The starting design was a 91-residue minibinder set against an Immunity protein 35 domain-containing protein from Streptomyces. All structures and binding effects described here were computed, not measured.

Target sequence: MFLREALRSALMVNDVPGLRLLQVGDCWDLVRTPADIGLLALAHLRATGATIGPVLYDKPNERLYYAIRTGTLGIWDDLPVRHLSSNSWLVAPGLELMDDWFGGWCELPDDSTLTDVDTLRAALSHPYVLAGQEEPSGACRRQTEYEEAGR

Starting binder sequence: MSLEEAVAYAEKKFGVENLEANEVDVEIAILFPLKDGTLVAAEAVAFLVPEGDDTDVFFFIFDAKSGEVVKAAVEETRNGKFTLEEIPLPQ

This is the structural model for those sequences.
């Protein structure tokens, strides 16, 4: 089951429509990044024409989540990210909130496409991404999150 | 109700012990809506309990600023089927 379809069938967490509980580690893992690094990596992936799987932007908490394949335990320790795998859950916006840019799915393929692990690692390791430097033509992002102190 | 109180209540209600021994990862990737529609920054903790060949996962969602638990629930997995039921906490 791919992530867009999992959102359709996901259990509701709250009585308010739009919140879904996703189990992680069965069909995909997640990589959580700080939003500044994650948005720069997304812009890099888009600029280089990479294949991009689901990407969730949690703007209020300033985090991005990239969906990747399972089985990458231990390869993320050298990056400022958190790997979510089996025995992990995500409370995420459902499909009914897809039109809301301030905190939603930046990428949500209508198939089983996932971001390639090596390609994502290369983007997150890119010197200008790690240094917080902008690429030409940011894709998903406005500058405001960079300038906030107190994350 | 505090997280410690909510965990203790759930332990008593469901006849389970030491929920904190099997903490699992849970992330909230959106502002959480309270019953009155107010959106708050929330955090969650979750604990996995084996039930024979099945599993239960207990979720506690709390206001990140106050530490007040705003939602508790249990996801039950039985014969590969999932349900999510609210745990009504005492007022």
């Amino acid at each position: 089951m791919f992530l867009r379809e999992a959102l359709r069938s996901a259990l509701m967490v709250n009585d308010v429509p739009g919140l879904r509980l996703l189990q992680v580690g069965d069909c995909w893992d997640l990589v959580r990044t700080p939003a500044d690094i994650g948005l720069l990596a997304l812009a890099h992936l888009r600029a280089t024409g990479a294949t991009i799987g689901p990407v969730l932007y949690d703007k209020p908490n300033e985090r991005l989540y990239y969906a990747i394949r399972t089985g990458t335990l231990g390869i993320w320790d050298d990056l400022p990210v958190r790997h979510l795998s089996s025995n992990s859950w995500l409370v995420a916006p459902g499909l009914e909130l897809m039109d809301d840019w301030f905190g939603g799915w930046c990428e949500l393929p209508d198939d089983s496409t996932l971001t390639d692990v090596d390609t994502l690692r290369a983007a997150l390791s890119h010197p200008y991404v790690l240094a917080g430097q902008e690429e030409p033509s940011g894709a998903c992002r406005r500058q405001t999150e960079y300038e906030e102190a107190g994350r | 109700m505090s997280l410690e109180e909510a965990v203790a209540y759930a332990e008593k209600k469901f006849g389970v012990e030491n929920l904190e021994a099997n903490e699992v990862d849970v992330e909230i990737a959106i502002l959480f809506p309270l019953k009155d529609g107010t959106l708050v920054a929330a955090e969650a903790v979750a604990f996995l309990v084996p039930e024979g060949d099945d599993t239960d996962v207990f979720f506690f969602i709390f206001d990140a600023k106050s530490g007040e638990v705003v939602k508790a629930a249990v996801e039950e997995t039985r014969n590969g089927k999932f349900t999510l039921e609210e745990i009504p906490l005492p007022q």

The binder's first strand, from Val24 to Ala29, ran alongside the target and formed backbone hydrogen bonds with its Asn87, Trp89 and Val91. Binder Asp25 made a salt bridge to target Arg82, and binder Glu27 to target Arg32, Arg63 and Arg82. Nonpolar binder residues, including Phe32, Pro33, Val57, Phe59 and Leu84, covered a surface formed by target Leu11, Leu19, Leu21 and Trp89. Each step made one substitution in the parent, meaning the best design up to that point.

## Step 1: Pro33→Met

Pro33→Met was flagged for a predicted loss of affinity. In the binder's second strand, proline had rested against target Val16 and Leu19, with a backbone hydrogen bond to Asn14. The variant could not be placed reliably, so its contacts were unknown. A flexible methionine may have been a poor stand-in for the compact, rigid ring, and Pro33 stayed.

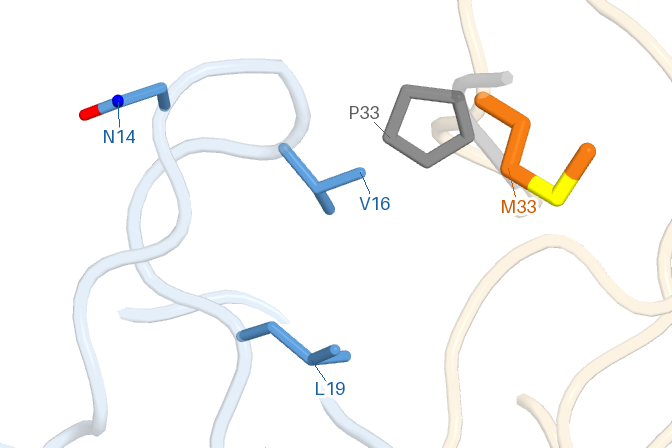
Pro33→Met beside target Asn14, Val16 and Leu19, with the old side chain gray, the new one orange and target residues blue. In every panel, a dashed line is a polar contact in that particular model; the text goes by what most predictions agree on, which may be fewer bonds.

## Step 2: Phe59→Met

For Phe59→Met, the computed binding verdict was strongly unfavorable. The phenylalanine, in the binder's fifth strand, had lain against target Leu21 and Trp89, whereas the variant gave no dependable bound arrangement. Since methionine is also nonpolar, the ring's broad, flat shape probably mattered. The parent was kept.

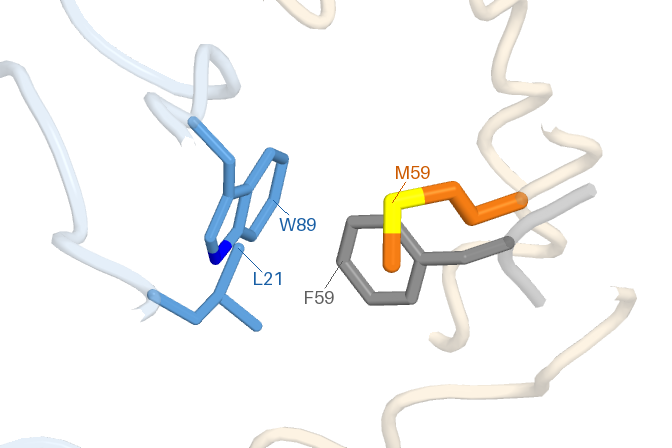
Phe59→Met with target Leu21 and Trp89.

## Step 3: Ala29→Lys

The Ala29→Lys variant was expected to bind far less tightly than the parent and was dropped. At the end of the binder's first strand, alanine had fitted against target Asp58, Tyr65 and Leu90 while pairing with the Val91 backbone. No trustworthy placement emerged for lysine. Its length probably outweighed any attraction to the nearby aspartate.

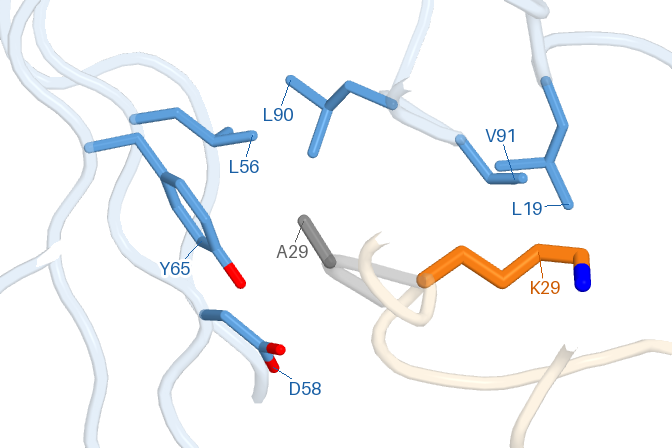
Ala29→Lys among target Leu56, Asp58, Tyr65, Leu90 and Val91.

## Step 4: Phe82→Ser

Against the target, Phe82→Ser made for a much better predicted binder and became the parent. From the binder's seventh strand, phenylalanine had only grazed target Leu11 and Gln23. Serine just brushed Leu11, and binder Ile30 lost contact with target Pro93. These contacts did not explain the gain, though removing a bulky, little-used ring may have let neighboring residues settle.

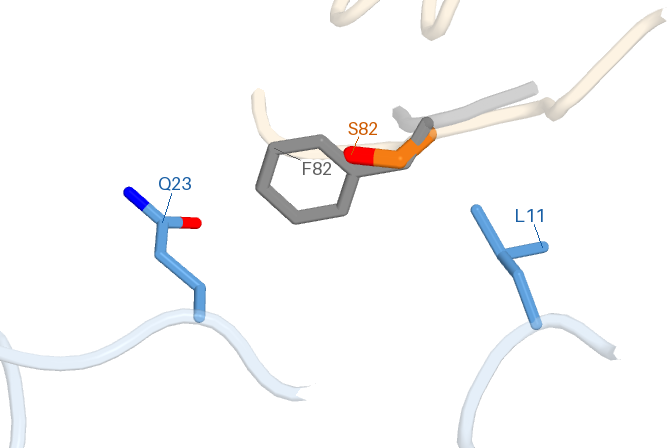
Phe82→Ser near target Leu11 and Gln23.

## Step 5: Leu31→Tyr

According to the prediction, Leu31→Tyr made the binder worse at holding the target. Both side chains met target Pro60 from the loop after the binder's first strand, so the contacts offered no clear cause. The larger, more polar tyrosine may have fitted that surface less comfortably. Leucine was retained.

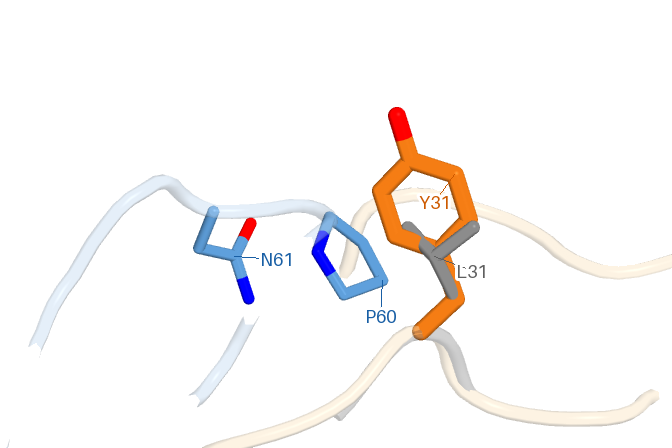
Leu31→Tyr beside target Pro60 and Asn61.

## Step 6: Pro33→Lys

Pro33→Lys drew a flag for a large predicted drop in affinity and was set aside. Proline's contacts with target Val16 and Leu19 gave way to lysine lying against target Trp101, and binder Val24 parted from target Asn87. Together with the methionine result, this suggested that long, flexible side chains could not preserve the local shape that proline supplied.

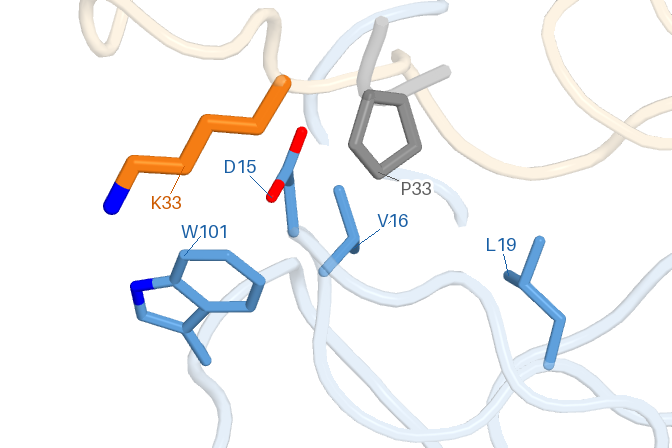
Pro33→Lys with target Asp15, Val16, Leu19 and Trp101.

## Step 7: Phe32→Gln

The modelled binding verdict on Phe32→Gln was heavily unfavorable, and the parent stood. The ring in the binder's second strand had covered target Val13 and Leu19, while glutamine only skimmed Asn14 and Leu19. Binder Val24 also left target Asn87, and binder Asp25 lost its backbone bonds to target Asn87 and Trp89. Putting an amide on this nonpolar patch apparently disturbed the strand pairing as well.

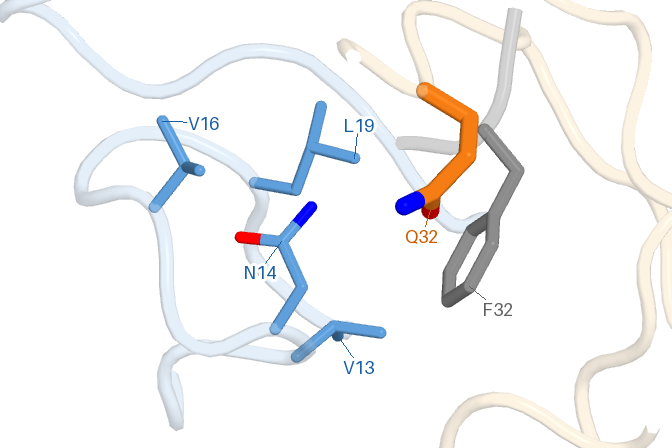
Phe32→Gln near target Val13, Asn14, Val16 and Leu19.

## Step 8: Val24→Met

The Val24→Met variant was predicted to bind much more weakly than the parent. Methionine kept valine's contacts with target Asn87 and Trp89 from the binder's first strand, but the hydrogen bond from binder Glu75 to that tryptophan disappeared. The longer side chain may have upset the arrangement around the indole ring. Valine remained.

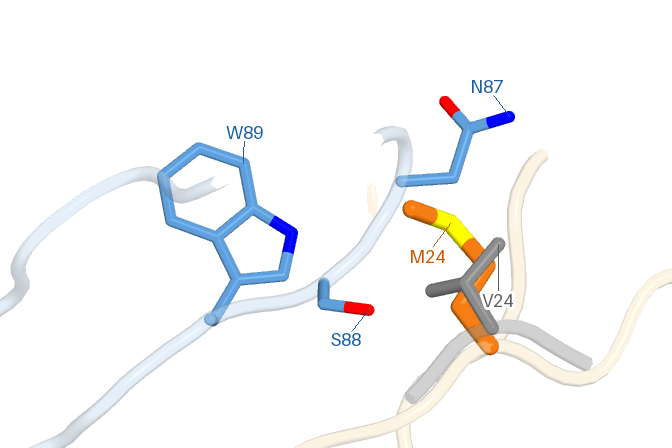
Val24→Met alongside target Asn87, Ser88 and Trp89.

## Step 9: Leu84→Tyr

Leu84→Tyr made for a far worse binder in the prediction and was not kept. Either residue reached target Leu11, Val13 and Leu21 from the binder's seventh strand. Elsewhere, binder Ile30 regained target Pro93, while binder Ala29 lost target Leu90. The unchanged local partners left the large penalty unexplained, though accommodating tyrosine in this aliphatic patch may have shifted the binder.

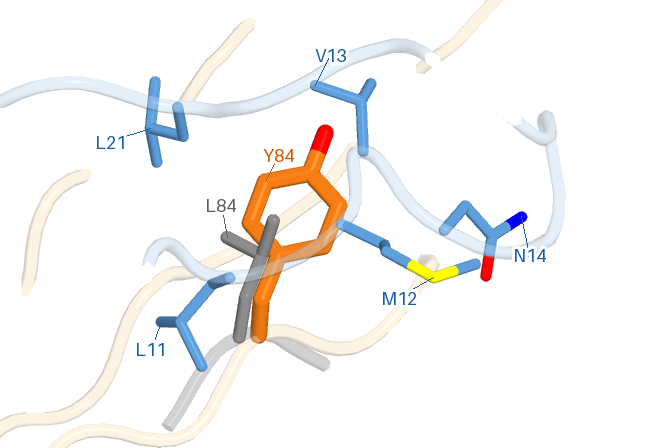
Leu84→Tyr facing target Leu11, Val13 and Leu21.

## Step 10: Ala41→Lys

By the prediction, Ala41→Lys improved the binder's hold on the target. Alanine had made no lasting contact from this binder loop, whereas lysine hydrogen-bonded to the backbone of target Pro60. Binder Ile30 also came against target Pro93. The benefit plausibly came from a side chain long enough to span the gap, and Lys41 joined Ser82 in the parent.

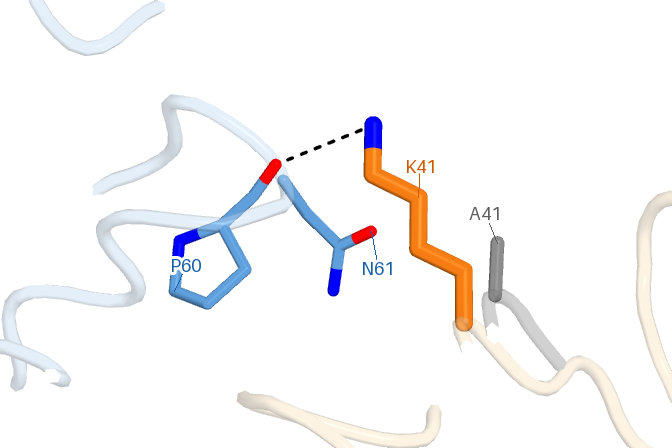
Ala41→Lys near target Pro60 and Asn61.

## Step 11: Lys41→Trp

The flag on Lys41→Trp was a predicted decline in affinity. Tryptophan leaned on target Pro60 and Asn61 in place of lysine's hydrogen bond to the Pro60 backbone. Reaching the target was evidently not sufficient, and the wide, rigid ring may have been awkward for this loop. Lysine was carried forward.

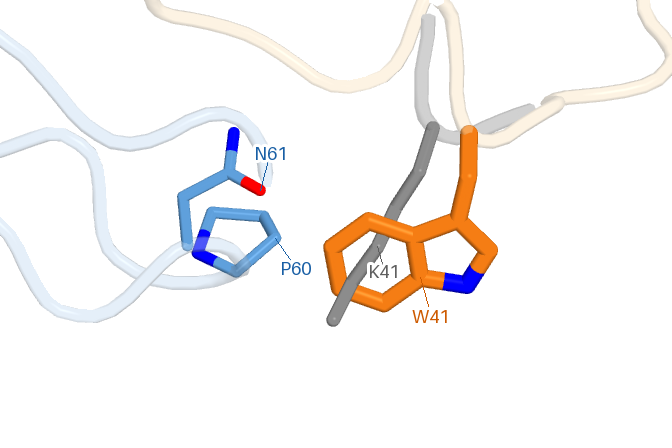
Lys41→Trp beside target Pro60 and Asn61.

## Step 12: Phe32→Leu

For Phe32→Leu, the predicted binding verdict was unfavorable. Phenylalanine's firm contact with target Leu19 became marginal with leucine, and binder Val24 lost target Asn87. Binder Asp25 gained a hydrogen bond to target Ser88, and binder Lys41 settled against target Pro60, but these did not compensate. The position seemed to need the ring's reach as well as its nonpolar character, so Phe32 stayed.

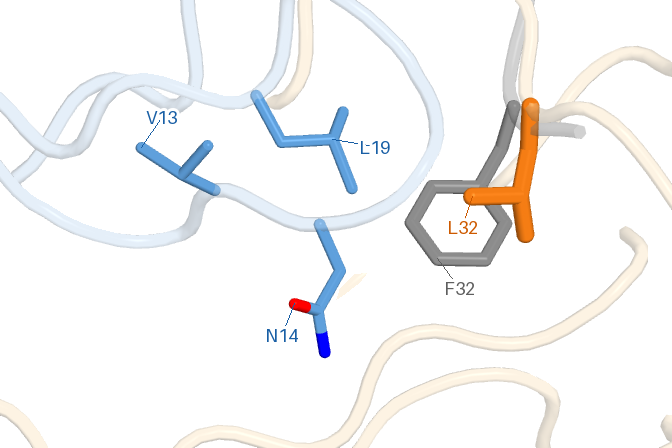
Phe32→Leu with target Val13, Asn14 and Leu19.

## Step 13: Ala29→Gln

The Ala29→Gln variant was expected to bind far less tightly than the parent and was discarded. Alanine had sat against target Asp58 and paired with the Val91 backbone. Glutamine lost that pairing and made only glancing contact with target Asp58, Asn61 and Tyr65, while binder Leu84 separated from target Leu21. As with lysine here, a long side chain probably had too little room.

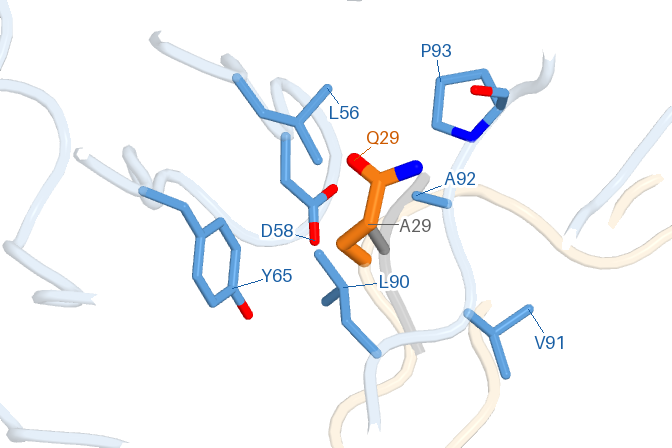
Ala29→Gln among target Leu56, Asp58, Tyr65 and Val91.

## Step 14: Ala29→Val

Against the target, Ala29→Val gave a worse predicted binder. Valine preserved alanine's backbone bond to target Val91 and its contact with Asp58, and added target Leu56, Tyr65, Leu90 and Ala92. The extra contacts may have reflected crowding more than a good fit. The penalty was milder than with lysine or glutamine, consistent with a size limit, and alanine remained.

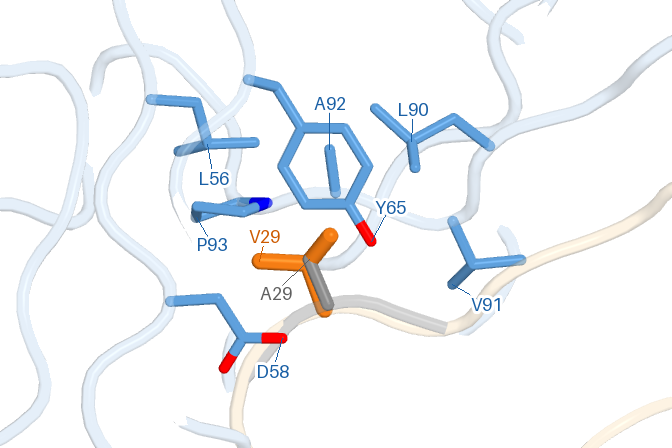
Ala29→Val with target Leu56, Asp58, Tyr65, Leu90, Val91 and Ala92.

## Step 15: Ile30→Gly

According to the prediction, Ile30→Gly made the binder better at holding the target. The loop isoleucine had touched target Leu19 and Pro93, with backbone hydrogen bonds to Asp58 and Asn61. Glycine kept only the Asp58 bond. However, the backbones of binder Ile28 and Leu31 gained bonds to target Asn61 and Trp101, respectively, and binder Ala29 met target Leu56. Glycine's conformational freedom probably let the loop seat its neighbors better. Gly30 entered the parent alongside Lys41 and Ser82.

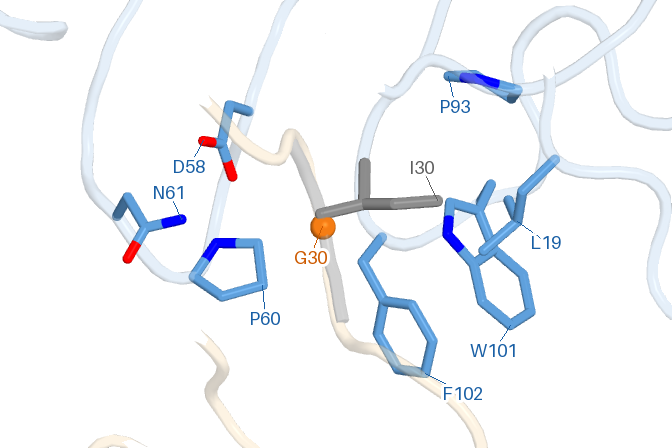
Ile30→Gly amid target Leu19, Asp58, Asn61, Pro93 and Trp101.

## Step 16: Lys41→Leu

Lys41→Leu was flagged as making little difference to predicted affinity. Lysine had both rested on target Pro60 and hydrogen-bonded to its backbone, while leucine supplied the packing alone. This implied that neither the charge nor the bond was essential, provided a moderately sized side chain reached the proline. The parent kept lysine.

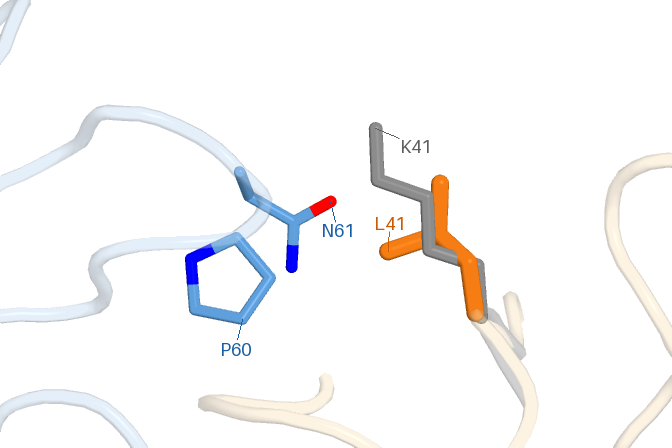
Lys41→Leu next to target Pro60 and Asn61.

## Step 17: Asp25→Glu

The computed binding verdict on Asp25→Glu was neutral. In the binder's first strand, either acid formed a salt bridge with target Arg82, lay against Ser88 and paired with the backbone of Asn87 and Trp89. The flexible arginine presumably accommodated the extra methylene. Aspartate stayed in the parent.

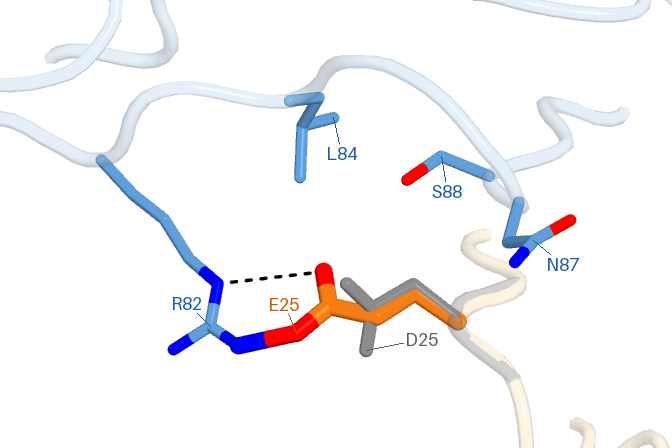
Asp25→Glu with target Arg82, Leu84, Asn87 and Ser88.

## Step 18: Phe59→Leu

The Phe59→Leu variant was predicted to bind less tightly than the parent and was not adopted. Leucine touched target Val13 instead of spanning Leu21 and Trp89. Binder Asp25 also lost contact with target Ser88, as did binder Pro33 with target Asn14 and Leu19. Like the methionine result here, this pointed to a need for the aromatic ring's size and shape.

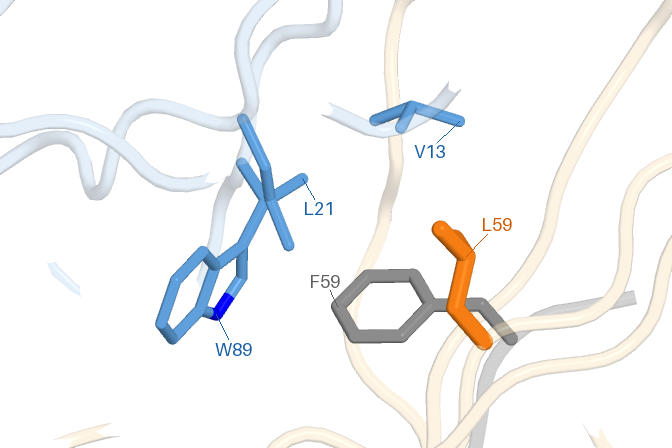
Phe59→Leu near target Val13, Leu21 and Trp89.

## The resulting design

The best design overall carried Ile30→Gly + Ala41→Lys + Phe82→Ser. It was predicted to bind far better than the starting design, and its interface was modelled with confidence.

Final binder sequence: MSLEEAVAYAEKKFGVENLEANEVDVEIAGLFPLKDGTLVKAEAVAFLVPEGDDTDVFFFIFDAKSGEVVKAAVEETRNGKSTLEEIPLPQ

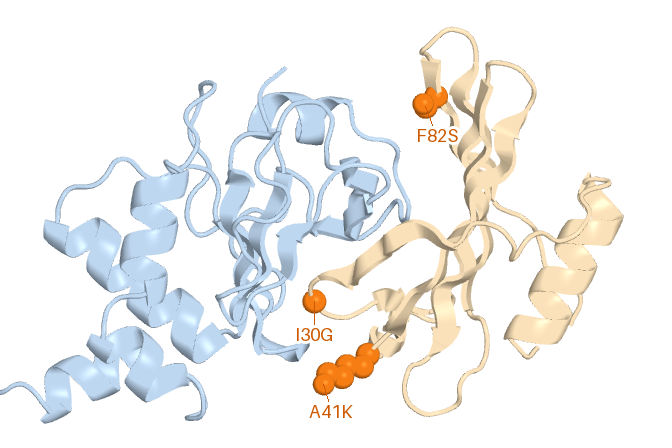
The whole final complex, with the target pale blue, the binder pale orange and the substitutions Ile30→Gly + Ala41→Lys + Phe82→Ser as orange spheres.

## What this target wants

The predictions favored a binder whose first strand paired with the backbone of target Asn87, Trp89 and Val91, with acidic side chains facing the target's arginines. Either aspartate or glutamate served at binder position 25, opposite target Arg82. Binder Glu27 engaged target Arg32 and Tyr65, although it was never varied. Compact residues fared best at the ends of this stretch, with valine at 24 and alanine at 29.

On the target's nonpolar surface, shape appeared to count as much as hydrophobicity. The favored binder residues were Phe59 against target Leu21 and Trp89, Phe32 and Pro33 over target Leu19, and Leu84 against target Leu11, Val13 and Leu21. Around these binder positions, the predictions preferred glycine at 30, serine over phenylalanine at 82, and lysine or leucine at 41 to reach target Pro60.

The substitutions to avoid, by these predictions, were those that enlarged binder positions 24 or 29, replaced the rings at 32, 33 or 59 with open chains, or introduced tyrosine at 31 or 84 or tryptophan at 41.